Client: The target is a DUF6894 family protein from Phyllobacterium, possibly a single domain of it. The site spans its strands, nearby loops and a helical stretch.

Target sequence: MPSFRFEFHEGTKNNDITVEFIDHEAALAEAKRAAGKMLVDSAIDPAEWLIRVYNDSEELIGTIFRNDLLNG

Starting antibody Fv: VH: EVQLLESGGGLVQPGGSLRLSCAVSGITFSESYMNWVRQAPGKGLEWIGIIWSNGDTNYATWAKGRFTISRDNSKNTVYLQMNSLRAEDTAVYYCARSLTYRKVPRGIDLWGQGTLVTVSS VL: DIQMTQSPSSVSASVGDRVTITCQSSPSGFIVLLSWYQQKPGKAPKLLIYEALNLQSGVPSRFSGSGSGTDFTLTISSLQPEDFATYYCGGFDSSLKRTTFGGGTKVEIK

Consultant: Numbering is sequential along each chain. Every structure here is modelled, so each binding effect is a prediction rather than a measurement.

Client: Do leucine in place of light-chain Ile31 and threonine in place of light-chain Ser94 improve binding?

Consultant: No, predicted binding is worse. Neither design settles into a reliable pose, so contacts cannot explain it. The start remains the current lead.

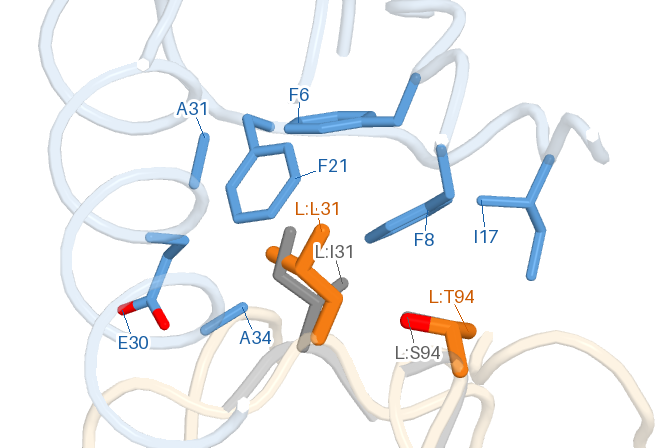
Light-chain Leu31 and Thr94 near target Phe8 and Phe21, with the old binder overlaid on the new pose (old side chains gray, new orange, target blue). Each close-up shows one of several predicted models, with close polar atoms joined by dashes; the description keeps to bonds found in a majority of the models.

Client: Glycine in place of heavy-chain Arg102, with phenylalanine in place of light-chain Leu53: better, worse or tied?

Consultant: Better, as modelled, making this the current lead. A credible pose appears, with Phe53 against target His9, Glu48, Trp49 and Leu50, while Gly102 grazes target Arg5 and Glu58. A broad ring plausibly suits that partly aromatic patch, though neither replacement is isolated.

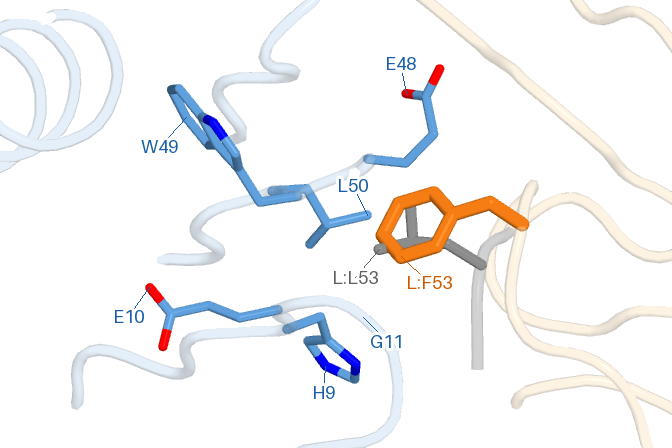
Phenylalanine in place of light-chain Leu53, with target His9, Glu48, Trp49 and Leu50.

Client: Are serine in place of light-chain Val32 and glycine in place of light-chain Asn54 harmful or helpful?

Consultant: Very harmful, the predictions suggest. Val32 only brushes target Arg52, and Asn54 target His9 and Gly11, yet the variant has no dependable pose. Altered loop shape might explain what such faint contacts cannot.

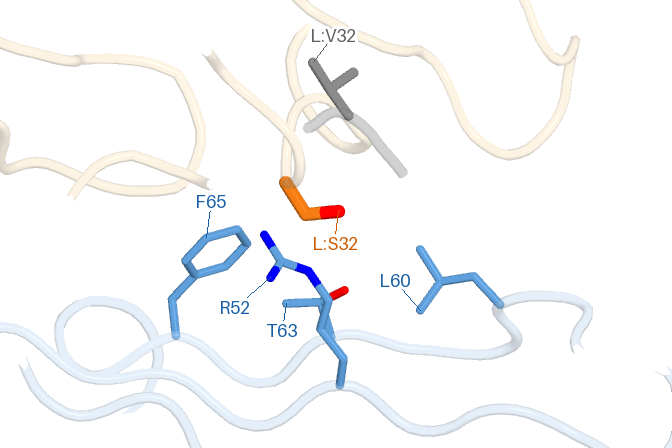
Serine in place of light-chain Val32, with target Arg52, Leu60, Thr63 and Phe65.

Client: Is the target held more firmly with leucine in place of light-chain Glu51 and isoleucine in place of light-chain Asn54?

Consultant: No, far less firmly, by prediction. Glu51 forms a salt bridge with target Arg52 and rests against target His9. Leucine cannot pair charges, which may be why the pose becomes uncertain, although Ile54 could contribute.

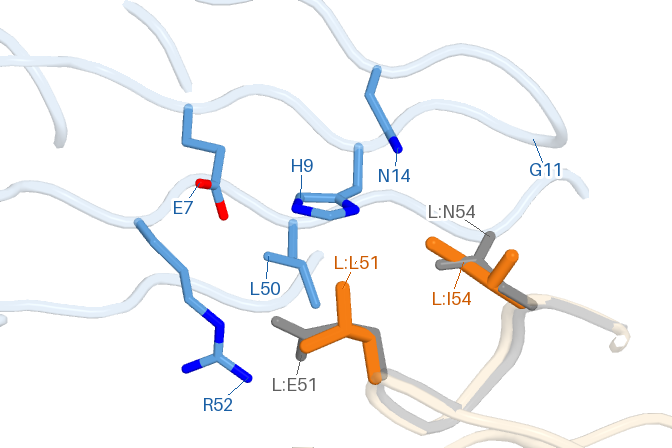
Light-chain Leu51 and Ile54 overlaid on the earlier pose, with target Glu7, His9, Gly11 and Arg52.

Client: Should affinity rise or fall with aspartate in place of light-chain Glu51 and tryptophan in place of light-chain Phe53?

Consultant: It is expected to fall sharply, and no clear pose emerges. Aspartate keeps the charge but may not reach target Arg52, while tryptophan may overfill phenylalanine's spot.

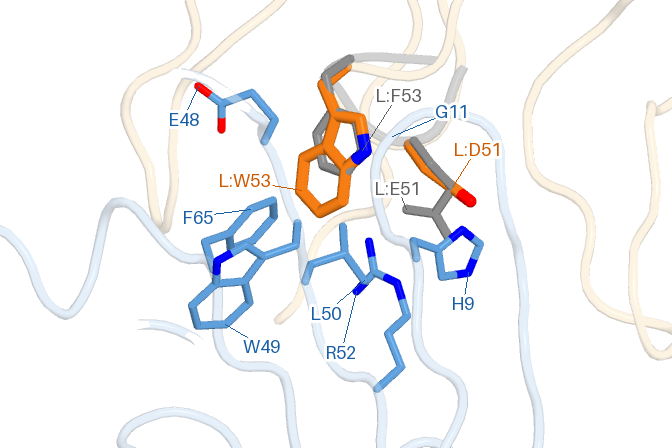
Light-chain Asp51 and Trp53 overlaid on the earlier pose, with target His9, Trp49 and Arg52.

Client: Do tyrosine in place of light-chain Phe53 and phenylalanine in place of light-chain Asn54 improve binding?

Consultant: No, computed binding is far worse, with the placement unresolved. The added hydroxyl may fit poorly near target Trp49 and Leu50, or a second ring may crowd target Gly11.

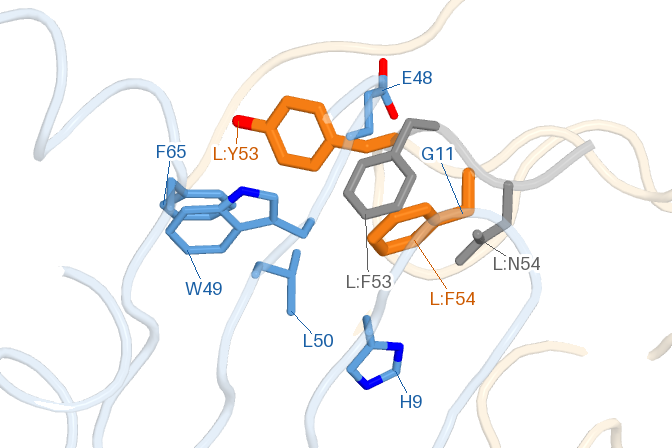
Light-chain Tyr53 and Phe54, with target His9, Gly11, Trp49 and Leu50.

Client: How would you rate phenylalanine in place of light-chain Leu33 with proline in place of light-chain Phe53?

Consultant: Far worse, as predicted, and without a trustworthy pose. Leu33 lies against target Arg52, where a ring may be too bulky. Proline removes Phe53's aromatic surface and constrains the backbone.

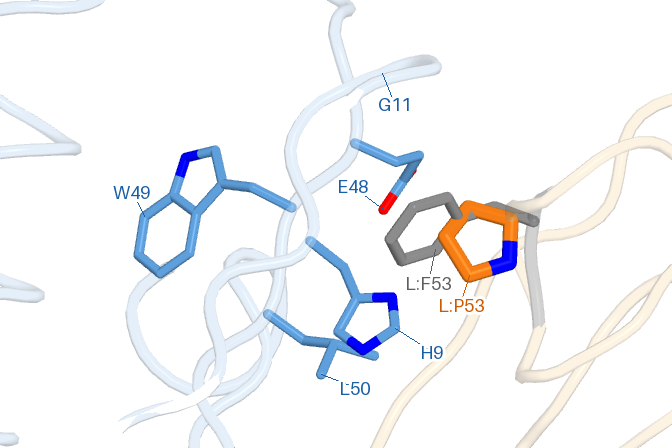
Proline in place of light-chain Phe53, overlaid on the earlier pose, with target His9, Trp49 and Leu50.

Client: Do lysine in place of heavy-chain Gly102 and aspartate in place of light-chain Leu33 hurt or help?

Consultant: They are predicted to hurt badly, leaving the docking uncertain. Lysine may be repelled by target Arg5. Aspartate could attract target Arg52, but probably sacrifices leucine's nonpolar packing against it.

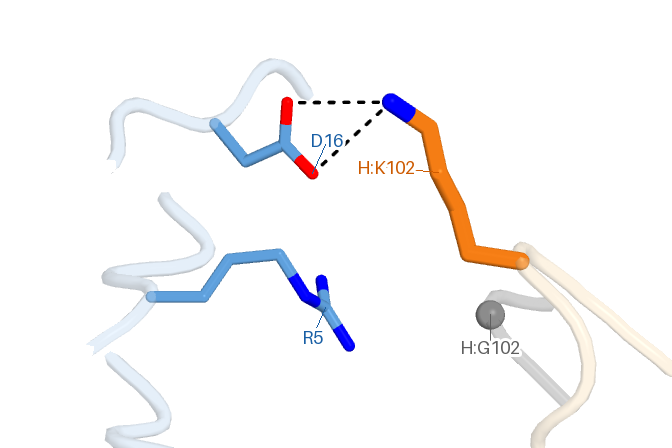
Lysine in place of heavy-chain Gly102, with target Arg5 and Asp16.

Client: Is the grip firmer with histidine in place of heavy-chain Tyr101 and leucine in place of light-chain Phe53?

Consultant: No, the modelled grip is much weaker. Tyr101 sits against target Glu7 and hydrogen-bonds to target Asp16, while Phe53 covers the target's Trp49 patch. Shrinking both may remove two anchors, and no convincing pose remains.

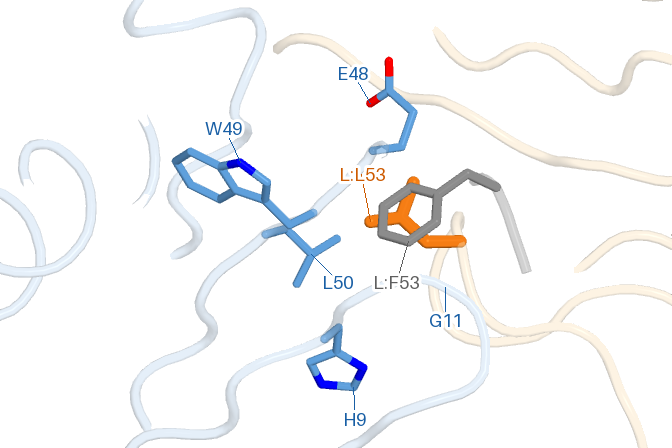
Leucine in place of light-chain Phe53, with target His9, Glu48, Trp49 and Leu50.

Client: Is affinity likely gained or lost with arginine in place of heavy-chain Gly102 and isoleucine in place of light-chain Leu33?

Consultant: Gained, by prediction, and both join the current lead. Unlike glycine, the restored arginine forms a salt bridge with target Asp16, perhaps outweighing repulsion from target Arg5. Ile33 keeps the packing against target Arg52. Elsewhere, light-chain Asn54 meets target Thr12, and light-chain Ser94 trades packing against target Leu60 for a hydrogen bond to its backbone.

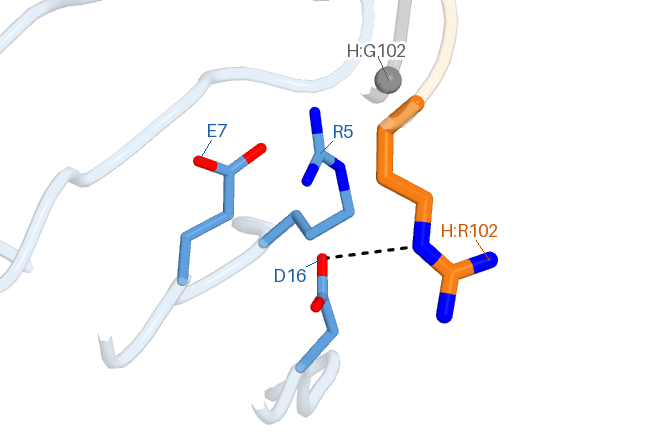
Arginine in place of heavy-chain Gly102, with target Arg5, Glu7 and Asp16.

Client: Do arginine in place of heavy-chain Tyr101 and leucine in place of light-chain Val32 strengthen binding?

Consultant: No, predicted binding drops steeply and the pose is doubtful. In the current lead, Tyr101 covers target Glu7, His9, Asn14 and Asp16. Arginine suits the acids but probably cannot substitute for the ring. Leu32 might also crowd target Arg52.

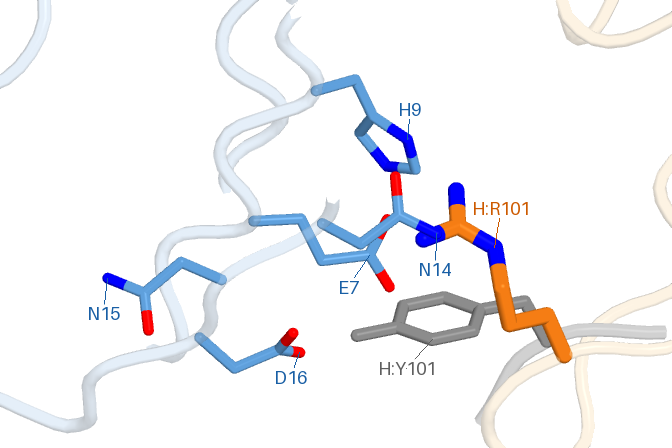
Arginine in place of heavy-chain Tyr101, overlaid on the earlier pose, with target Glu7, His9, Asn14 and Asp16.

Client: Glycine in place of light-chain Phe30, with aspartate in place of light-chain Ser94: better, worse or tied?

Consultant: Better, as computed, and both carry forward. Phe30 has no consistent contact, whereas Gly30's backbone hydrogen-bonds to target Thr63, perhaps helped by glycine's flexibility. Asp94 keeps the bond to target Leu60's backbone and adds packing there.

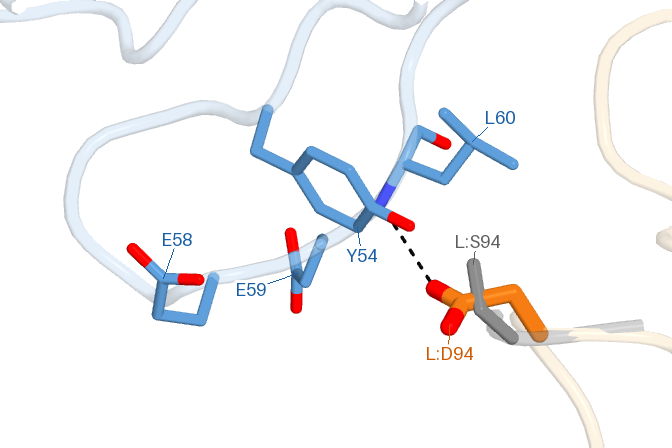
Aspartate in place of light-chain Ser94, with target Tyr54, Glu59 and Leu60.

Client: Are arginine in place of heavy-chain Tyr101 and valine in place of light-chain Ile33 harmful or helpful?

Consultant: Strongly harmful in the prediction, with no settled pose. Valine offers target Arg52 less surface. Losing Tyr101's ring and its bond to target Asp16 is a recurring suspect, though never tested alone.

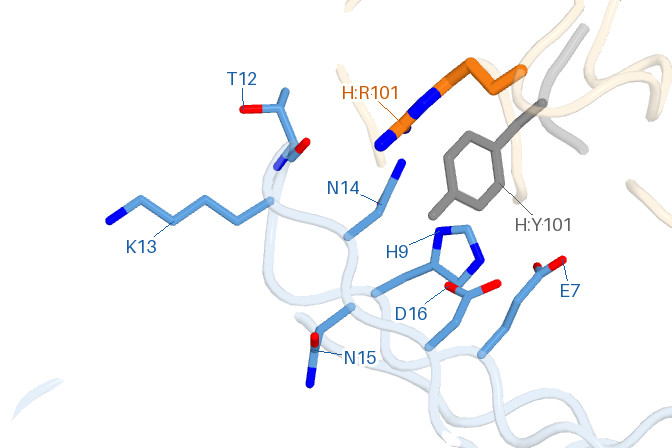
Arginine in place of heavy-chain Tyr101, overlaid on the earlier pose, with target Glu7, His9, Thr12 and Asp16.

Client: Is the target bound more firmly with glutamate in place of light-chain Ile31 and tyrosine in place of light-chain Asp93?

Consultant: Yes, more firmly as modelled, so this becomes the current lead. Ile31 touches only target Leu60. Glu31 extends along target Leu60, Ile61 and Gly62 and hydrogen-bonds to target Thr63's backbone and side chain, which isoleucine's side chain cannot do. Light-chain Asn54 also gains a bond to target Thr12's backbone. Neither Asp93 nor Tyr93 makes lasting contact, but an indirect contribution is possible.

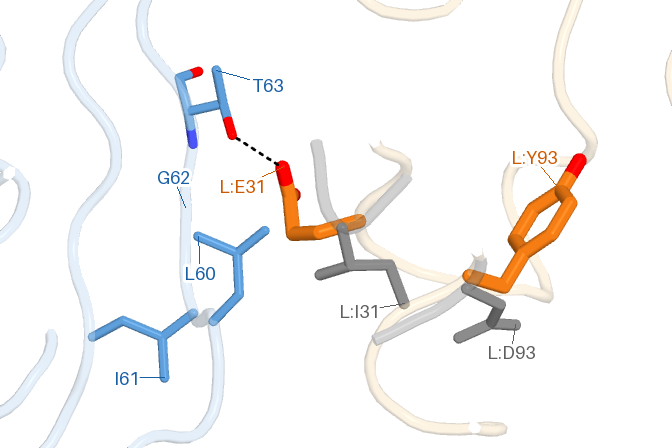
Light-chain Glu31 and Tyr93, with target Leu60, Ile61, Gly62 and Thr63.

Client: Should affinity rise or fall with asparagine in place of heavy-chain Arg102 and alanine in place of light-chain Glu31?

Consultant: It is expected to fall. Asn102 hydrogen-bonds to target Glu7 and Asp16 but forfeits the salt bridge, and Ala31 reaches only target Leu60. These losses apparently outweigh reduced repulsion at target Arg5 and new packing between heavy-chain Val104 and target Tyr54.

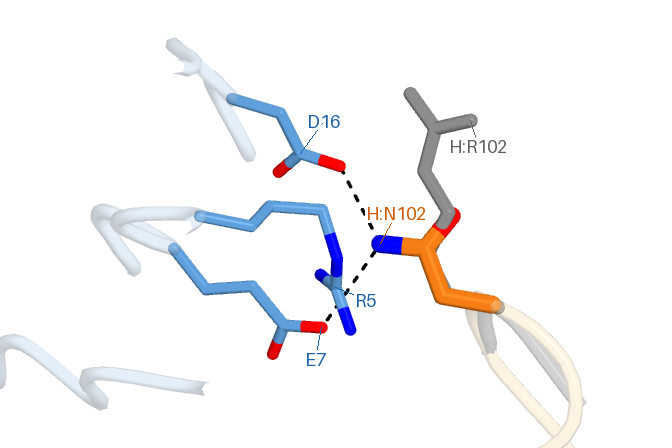
Asparagine in place of heavy-chain Arg102, with target Arg5, Glu7 and Asp16.

Client: Do leucine in place of light-chain Ile33 and serine in place of light-chain Asp94 improve binding?

Consultant: No, predicted binding is far worse. Local contacts don't explain it: both positions keep theirs, and Leu33 adds target Leu60. A subtle shift may be responsible, since light-chain Val32 and Asn54 lose hydrogen bonds to target Arg52 and Thr12 respectively, and light-chain Glu51 leaves target His9.

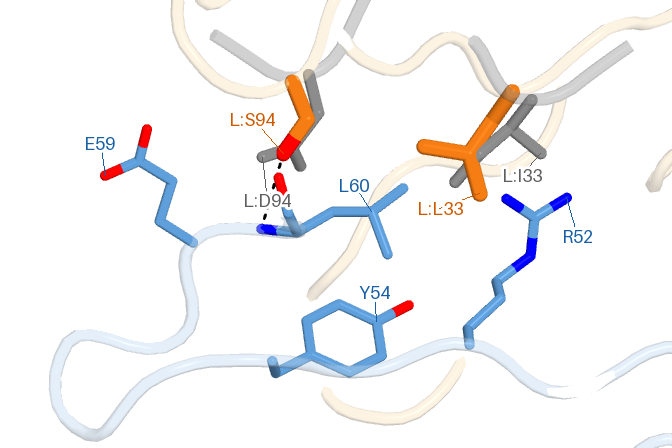
Light-chain Leu33 and Ser94, with target Arg52, Tyr54, Glu59 and Leu60.

Client: Which design is best overall?

Consultant: The one with light-chain Gly30, Glu31, Ile33, Phe53, Tyr93 and Asp94, and the original heavy chain. It is predicted to bind far better than the start, with a confidently modelled interface.

Final sequence: VH: EVQLLESGGGLVQPGGSLRLSCAVSGITFSESYMNWVRQAPGKGLEWIGIIWSNGDTNYATWAKGRFTISRDNSKNTVYLQMNSLRAEDTAVYYCARSLTYRKVPRGIDLWGQGTLVTVSS VL: DIQMTQSPSSVSASVGDRVTITCQSSPSGGEVILSWYQQKPGKAPKLLIYEAFNLQSGVPSRFSGSGSGTDFTLTISSLQPEDFATYYCGGFYDSLKRTTFGGGTKVEIK

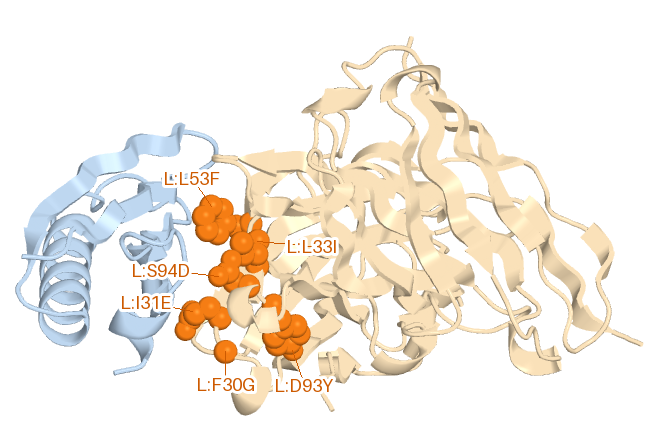
The final complex, with the target pale blue, the binder pale orange and side chains differing from the start as orange spheres.

Client: What does this target want from a binder?

Consultant: In the heavy chain, the predictions favor a hydrogen-bonding ring, Tyr101, and positive Arg102 and Arg106 to pair with target Asp16 and Glu7.

In the light chain, they favor acidic Glu51 and branched, nonpolar Ile33 at target Arg52, and aromatic Phe53 against target Trp49 and Leu50. Polar Glu31, Asn54 and Asp94 supply hydrogen bonds to target Thr63, Thr12 and Leu60 respectively. Light-chain framework residues 67 to 69 meet the target's helix, and light-chain Phe72 its Phe65.

They disfavor replacing heavy-chain Tyr101 or light-chain Val32, Glu51, Phe53 or Asn54, and putting an aromatic, acidic or smaller residue at light-chain 33. Because replacements come in pairs, each single-position preference remains an inference.